# Shaping a minibinder against a putative ester cyclase

A tryptophan sits on one of the strands of our target, a putative ester cyclase from Rhodobacterales. The binder is a 67-residue minibinder, two helices joined by a loop. All structures and binding effects here are computed by a model, and none is measured.

Target sequence: MSKRHLVERWFTAIWENNNAAVLAELLHPSVRESNTLDGMPNPHDDFPVLVEAVHRLIGRFSVDILHHMEDGDWTSTFFVLRSDVHGSEQNVSADGIVMMRFIDNQIAELRSRFDAFTFFEQLGQLPEEAMPACLAGQRLTWA

Starting binder: SDDEFEHFERIARAVLAQYEDLIEFALSEGHPRLAANVRLSAAIKYEKITRMYRRRRERRRRRRRRS

Folding the sequences together gives this model.
């Protein structure tokens, strides 16, 4: 199975389909993740929790791969998460980049950046124009 | 407005620094093609935040002229 196929299966099975049973097949026992909320202590247990939280926030979503590169045991995949917000017409679209290292067709390492600020801003959980305000030097405060 | 530009530069650098760590990791592992893909993602993010900053500045300038 190609690395491209493994990455597609990661996004489809684990994320889009919320099928945690596939994790044992896709993740190497030594798997490490270092960028989600300052890193996941236990990716086998922590990814299902995160995926469930995303589904509770936005319902059904898809992940589109825009650019995928491979070199040796590593991939880098530029993707966009797009939602059909559950029970609403609101669309969420946030991009990310993930690097994965493979051992024996299993993911052994993940390093990533995801545009969580855009994601939560689009969900209305941040003040209006929060990113532009921060860029202009305003400090966000809770009322 | 010089103060506003300085704040933009600080925040923009902080956002891009997260991508730079990943780029440097990819390069240190000998994967310049993978690093190039991360640079593409970073460039798209930088353009997005630059547009947000410019749009906000124009709206504030228009409000000041009207008042």
């Amino acid at each position: 199975m190609s690395k491209r196929h493994l990455v597609e299966r990661w996004f489809t099975a684990i994320w889009e389909n919320n099928n945690a049973a596939v994790l044992a097949e896709l993740l190497h026992p030594s798997v490490r993740e270092s960028n989600t909320l300052d890193g996941m202590p236990n990716p086998h247990d922590d990814f299902p929790v995160l995926v469930e939280a995303v589904h509770r926030l936005i319902g059904r979503f898809s992940v589109d791969i825009l650019h995928h590169m491979e070199d040796g045991d590593w991939t880098s995949t530029f993707f966009v998460l797009r939602s059909d917000v559950h029970g609403s017409e609101q669309n969420v679209s946030a991009d990310g980049i993930v690097m994965m290292r493979f051992i024996d067709n299993q993911i052994a390492e993940l390093r990533s950046r995801f545009d969580a600020f855009t994601f939560f801003e689009q969900l209305g959980q941040l003040p209006e124009e929060a990113m532009p305000a921060c860029l202009a030097g305003q400090r966000l405060t809770w009322a | 407005s010089d103060d506003e530009f300085e704040h933009f530069e600080r925040i923009a650098r902080a956002v891009l620094a997260q991508y730079e760590d990943l780029i440097e990791f990819a390069l240190s592992e000998g994967h310049p093609r993978l690093a190039a893909n991360v640079r593409l993602s970073a460039a798209i993010k930088y353009e997005k935040i630059t547009r947000m900053y410019r749009r906000r500045r124009e709206r504030r300038r228009r409000r000041r002229r009207r008042s």

That tryptophan is target W74. Mutations are always in the binder, and each round is made from, and compared with, the best design so far.

## The binder's loop and its flanking helices

Round 1. The model cannot place the starting binder reliably, so its residues have no known partners. What follows from H7N in the first helix, with L34I and N37L in the second?

Prediction: The modelled interaction is essentially unchanged. The placement stays uncertain, leaving no contacts to interpret, and the starting design is kept.

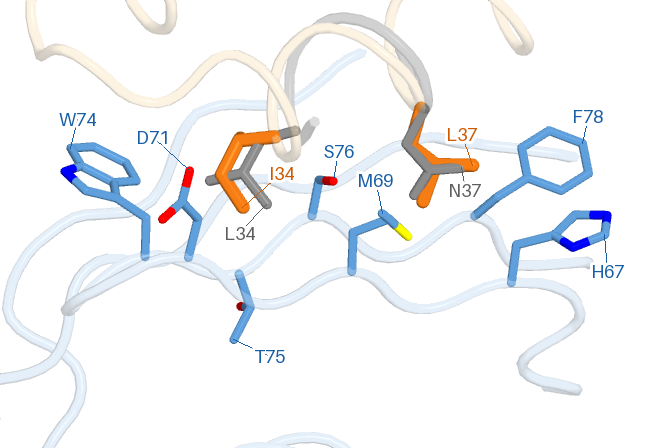
L34I and N37L with target M69, D71, W74 and S76, showing old side chains in gray, new ones in orange and target residues in blue. Dashes in these pictures mark polar contacts in a single prediction; some don't hold up in repeat predictions, and the text doesn't count them.

Round 2. Loop residue H31 and nearby R33 likewise have no established contacts. How do H31A and R33K fare?

Prediction: Predicted binding is far stronger, and both mutations are carried forward. The binder now docks convincingly. A31 rests against target D71, while K33 touches target M69 and D71 and makes a backbone hydrogen bond to D71. Less bulk may let the loop approach the strands, though the two effects cannot be separated.

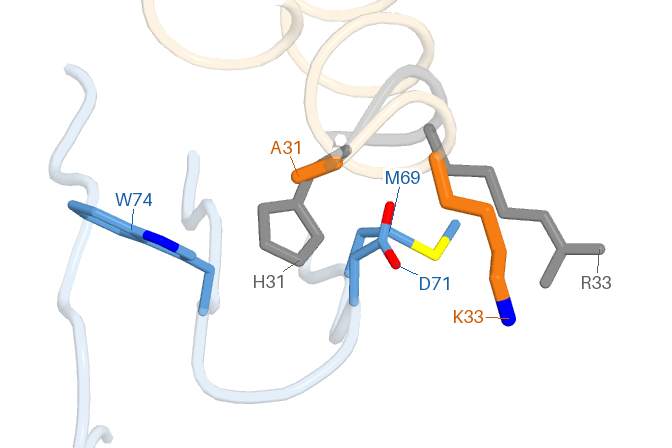
R33K and H31A with target M69, D71 and W74.

Round 3. F25 lies against target W74, M99 and R111, K33 meets target M69 and D71, and R60 forms a salt bridge with target E129. What do F25E, K33Q and R60L do?

Prediction: Predicted affinity decreases sharply, and the docking becomes unreliable. Replacing an aromatic ring with a charge beside tryptophan and methionine is a plausible cause, but the other mutations may contribute. All are discarded.

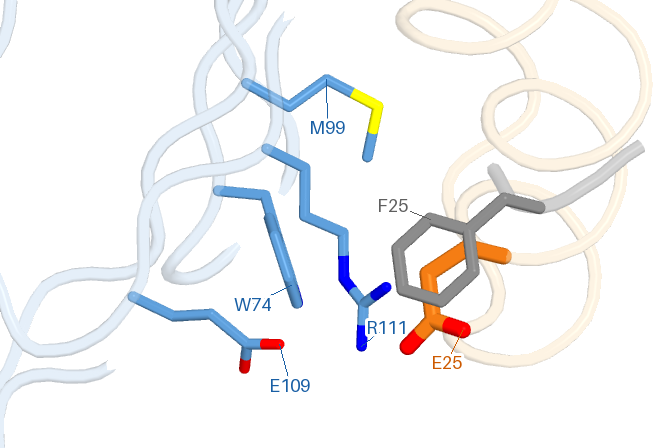
F25E with target W74, M99, E109 and R111.

## Along the second helix

Round 4. L40 leans on target H67, and R56 pairs with target E121. What is the effect of L40T and R56N?

Prediction: The pair is predicted to be tolerated, without gain, and is not kept. T40 only grazes target H67, while N56 hydrogen-bonds to target E129 and touches P132. The salt bridge at 56 appears replaceable.

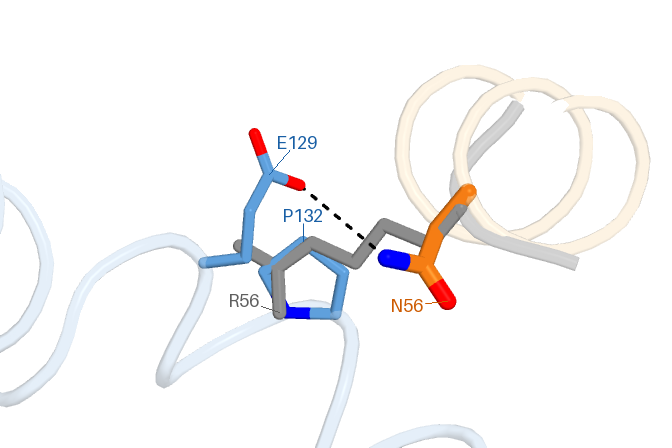
R56N with target E129 and P132, the old binder laid onto the new pose.

Round 5. V38 contacts target I97, and Y53 contacts target P132. How does the design respond to V38S and Y53F?

Prediction: The modelled interaction gets much weaker, with no dependable placement, so both are dropped. Serine would put a small polar group against a greasy isoleucine, which may be the greater cost, although Y53F is not tested alone.

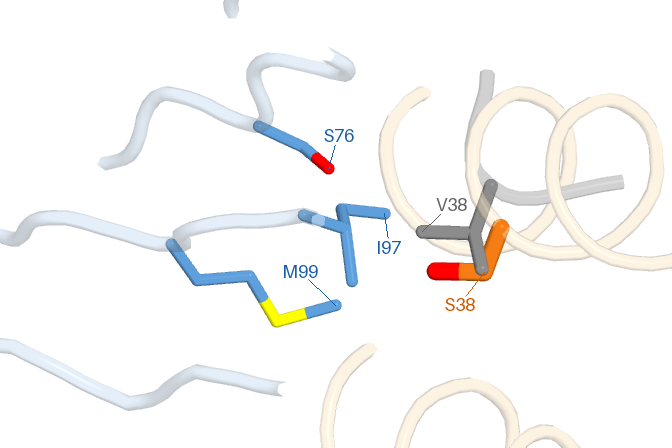
V38S with target S76, I97 and M99.

Round 6. K33 meets target M69 and D71. L34 nestles among target D71, W74, T75, S76 and M99, with a backbone hydrogen bond to D71. What comes of K33Q and L34R?

Prediction: The pair is predicted to be severely damaging and is rejected. The model no longer settles on a placement. A long, charged arginine probably fits poorly in this enclosed spot, though K33Q, shared with round 3, is also suspect.

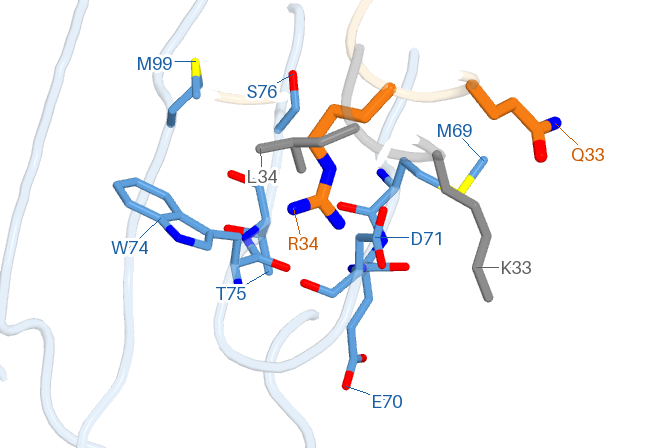
L34R and K33Q with target M69, D71, W74, S76 and M99, the variant laid onto the earlier design's pose.

Round 7. E29 touches target W74, A31 touches target D71, and S41 faces target F78. What happens with E29Y, A31H and S41L?

Prediction: Predicted binding is far weaker, and the best design so far stands. The docking is again uncertain. Every mutation adds bulk, and one restores the starting histidine, so crowding against the strands is a reasonable guess.

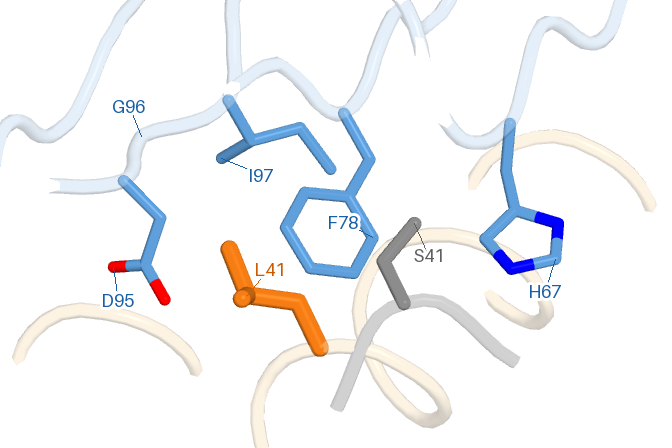
S41L with target H67, F78, D95 and I97.

Round 8. Y19 rests on target I97, and S41 on target F78. N37 touches target M69 and hydrogen-bonds to target S76, including its backbone. Where do Y19R, N37Q and S41I lead?

Prediction: Predicted affinity decreases greatly, no reliable arrangement emerges, and nothing is kept. Glutamine may be too long to preserve the hydrogen bonds, isoleucine may crowd target F78, and arginine brings charge to a nonpolar contact. Any of these could be responsible.

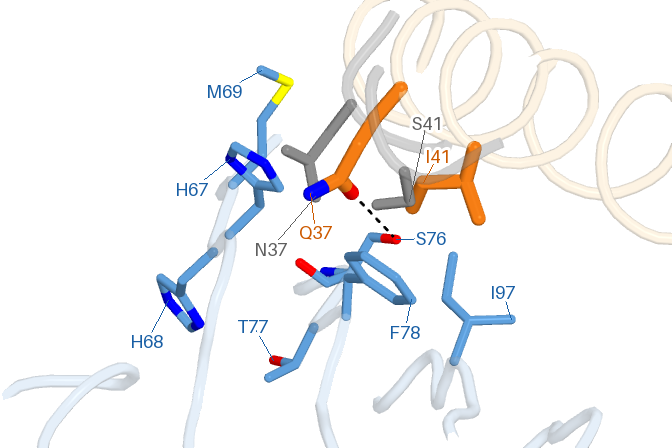
N37Q and S41I with target H67, M69, S76, F78 and I97.

Round 9. E29 lies against target W74, I44 against target H67 and F78, and R56 pairs with target E121. What do E29K, I44P and R56M produce?

Prediction: The modelled interaction gets far weaker and loses its defined geometry, so the set is discarded. Proline in mid-helix is the likeliest cause, since it breaks backbone hydrogen bonding. Round 4 suggests that losing R56 need not be costly.

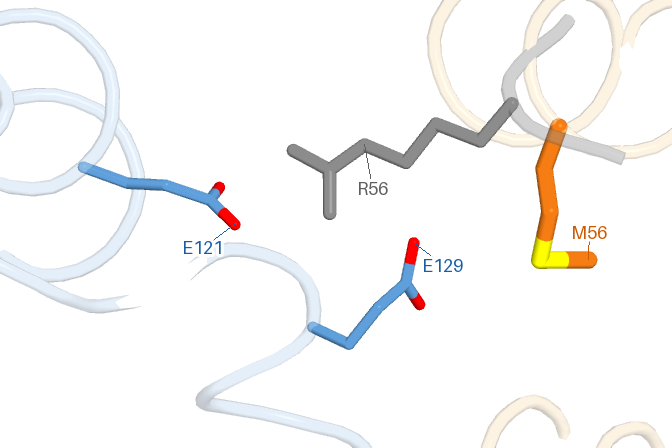
R56M with target E121 and E129, the variant laid onto the earlier design's pose.

## The target's strands and helical patch

Round 10. L34 sits among target D71, W74, T75, S76 and M99, and R56 pairs with target E121. What changes with L34V and R56Y?

Prediction: The pair is predicted to be advantageous and is carried forward. The binder shifts. V34 keeps the same neighbours, with its backbone hydrogen bond now going to target S76. Y56 spreads over target E129, P132, A133 and A136 and hydrogen-bonds to Q138, while binder E4, H7 and F8 gain contacts with target L135 to G137. Broader coverage of this helical patch may explain the gain, though valine could also help.

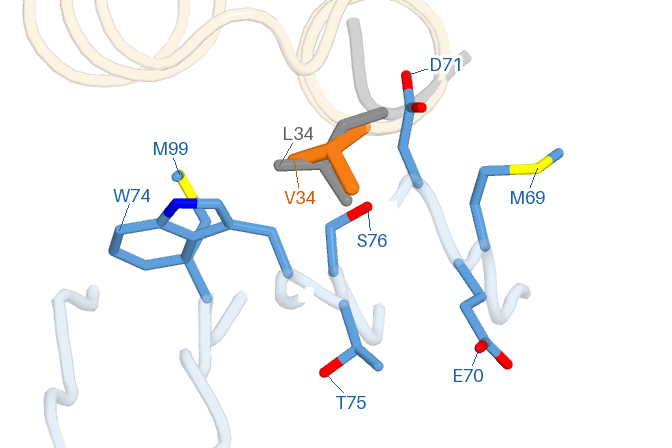
L34V with target D71, W74, T75, S76 and M99.

Round 11. R10 has no steady partner, L40 touches target H67, and I49 touches target L135. How do R10V, L40F and I49M compare?

Prediction: Predicted affinity stays about level, and the mutations are not adopted. V10 remains unengaged, F40 also reaches target F78, and M49 adds target M131. Lost salt bridges from binder K45 and R63 may offset the extra packing.

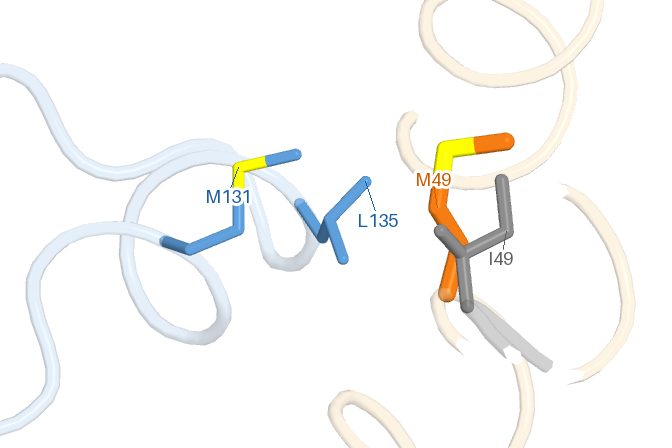
I49M with target M131 and L135.

Round 12. V34 occupies the hollow beside target W74 and M99, and R60 skims target A136 and Q138. What is the result of V34I and R60Q?

Prediction: Both together are predicted to be tolerated, leaving the best design so far in place. I34 additionally touches target M69 and E70 but lacks the backbone hydrogen bond to S76. Q60 just brushes target Q138. The hollow seems to have room for a slightly larger branched residue.

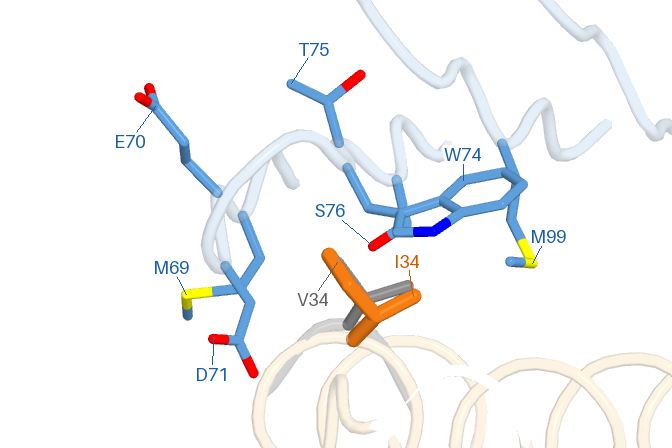
V34I with target M69, E70, W74, S76 and M99.

Round 13. Y19 contacts target I97, V34 sits beside target W74, and K45 forms salt bridges with target D95 and D115. What about Y19W, V34L and K45R?

Prediction: Predicted binding is weaker, and the set is dropped. W19 meets target R113 in place of I97, L34 lacks the hydrogen bond to target S76, and R45 keeps the salt bridges. Binder E29, K33 and V38 each lose an interaction, suggesting that larger side chains disturb the fit.

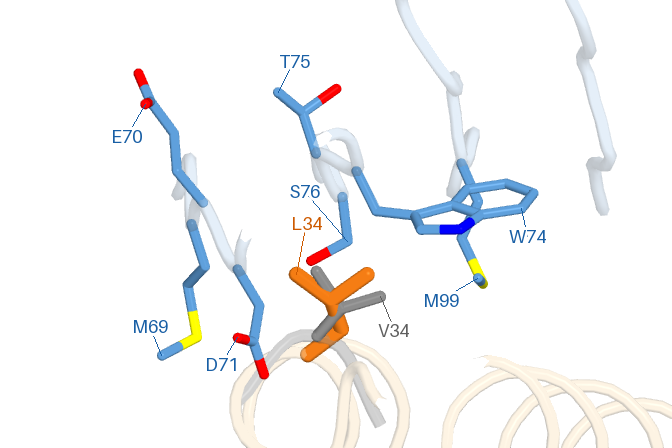
V34L with target M69, D71, W74, S76 and M99.

Round 14. I11 touches target L135, and A31 touches target D71 and W74. What do I11L and A31M bring?

Prediction: The modelled interaction gets weaker, so neither is retained. Both new residues keep the old partners, but binder E29 loses target W74 and binder A26 loses target M99. Methionine may wedge the loop away from the strands, though I11L could share the blame.

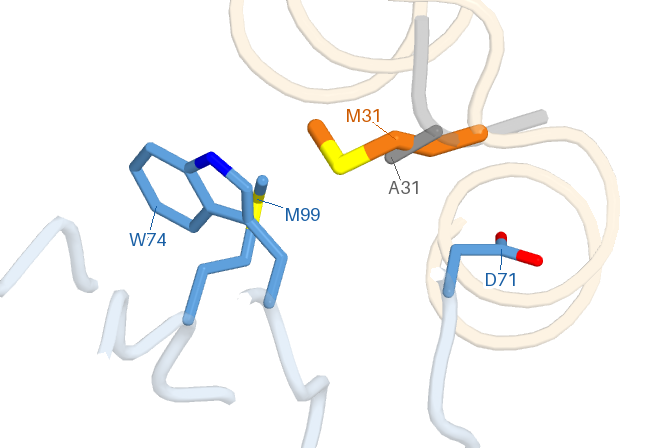
A31M with target D71, W74 and M99.

## The faces of both binder helices

Round 15. Q18 touches target R113 and makes a backbone hydrogen bond to it. E29 both touches and hydrogen-bonds to target W74. How do Q18S and E29M fare?

Prediction: Predicted binding hardly changes, and the pair is not kept. S18 retains the backbone bond and adds a side-chain hydrogen bond to target R113. M29 still lies against target W74, so the hydrogen bond there appears dispensable.

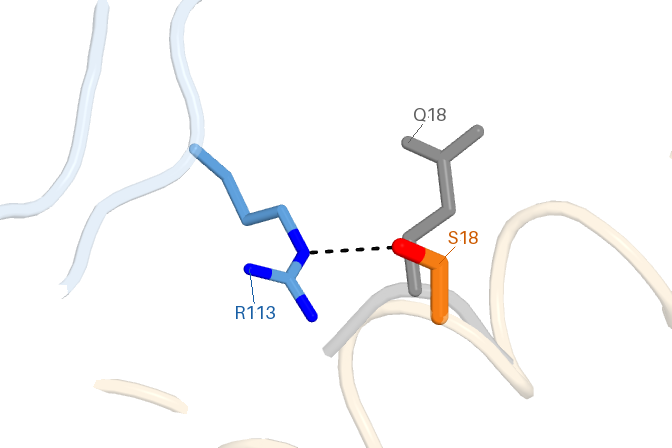
Q18S with target R113.

Round 16. Q18 meets target R113, S41 faces target F78, and Y53 covers target L135 and A136. What follows from Q18P, S41A and Y53F?

Prediction: Predicted affinity increases, and all three are carried forward. P18 touches target R113 without the hydrogen bond, A41 contacts target I97 as well as F78, and F53 keeps its partners. Removing hydroxyls from nonpolar surroundings may help. Y53F also appeared in round 5, which points to V38S as the trouble there, although the pose has since shifted.

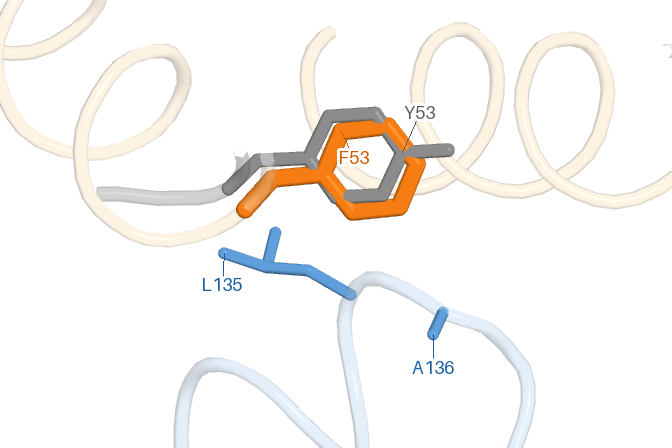
Y53F with target L135 and A136.

Round 17. I11 touches target L135, L22 lies on target M99 and R111, and F53 covers target L135 and A136. What is the effect of I11F, L22E and F53Y?

Prediction: The combination is predicted to be damaging and is set aside. F11 adds target M131 and C134, and Y53 keeps the same partners. E22 forms salt bridges with target R111 and R113 and a hydrogen bond to N35, but leaves M99. The new polar contacts may not repay the lost hydrophobic one and the cost of shedding water.

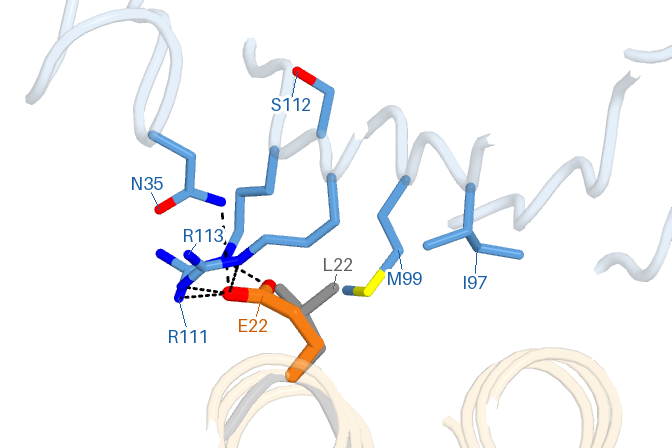
L22E with target N35, M99, R111 and R113.

Round 18. K45 pairs with target D115, M52 touches target M131 and P132, and R65 has no steady partner. What do K45Y, M52S and R65A do?

Prediction: The modelled interaction gets stronger, and the mutations are kept. Y45 lies against target D115, S52 only grazes target M131 and P132, and A65 stays unengaged. These contacts do not explain the gain.

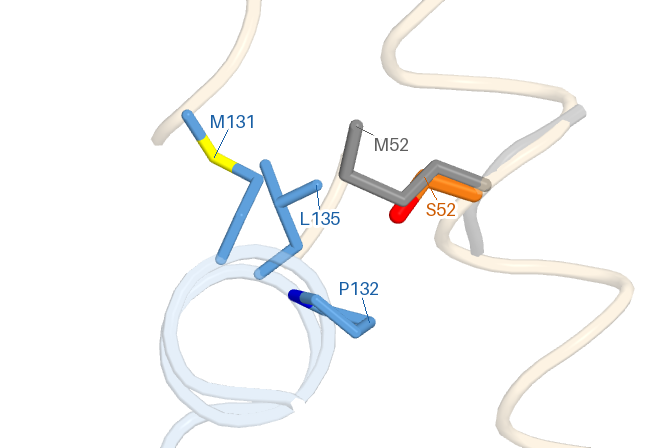
M52S with target M131, P132 and L135.

## What this target wants

The round 18 design is the best overall, with a confidently modelled interface and far stronger predicted binding than the start.

Final binder: SDDEFEHFERIARAVLAPYEDLIEFALSEGAPKVAANVRLAAAIYYEKITRSFRRYRERRRRRRARS

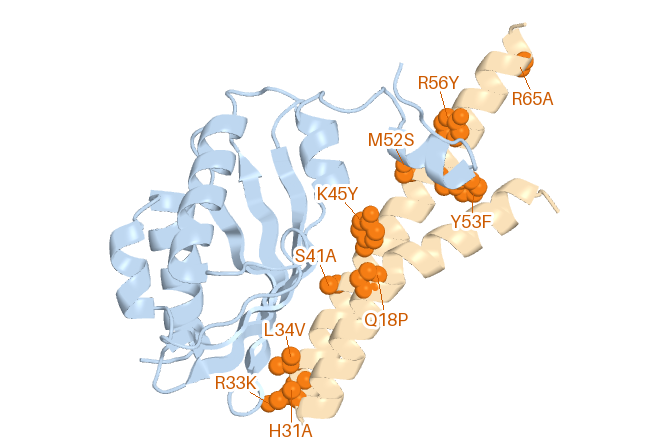
The final complex, with the target in pale blue, the binder in pale orange and side chains that differ from the start as orange spheres.

Because mutations come in groups, preferences at single positions are inferences. On the target's strands, the predictions favor a close, mostly nonpolar fit. Binder L22, F25 and V38 cover target M99, with F25 and E29 against target W74 and Y19 on target I97 and R113. They favor alanine at binder positions 31 and 41, lysine at 33 beside target D71, valine or isoleucine at 34, asparagine at 37 to hydrogen-bond with target H67 and S76, and isoleucine at 44 against target F78.

On the target's helical patch, the predictions favor hydrophobic and aromatic side chains. Binder F8, I11, I49 and F53 surround target L135, and Y56 covers target P132 to A136. At the edges, binder K48 pairs with target D95 and D115, and binder R59 and R63 with target E129. Binder positions 10, 40 and 60 appear more forgiving.

The predictions argue against charge at binder positions 22, 25 and 34, a polar residue at 38, bulk at 31 or 41, and proline at 44. Extra contacts alone do not reliably improve predicted binding.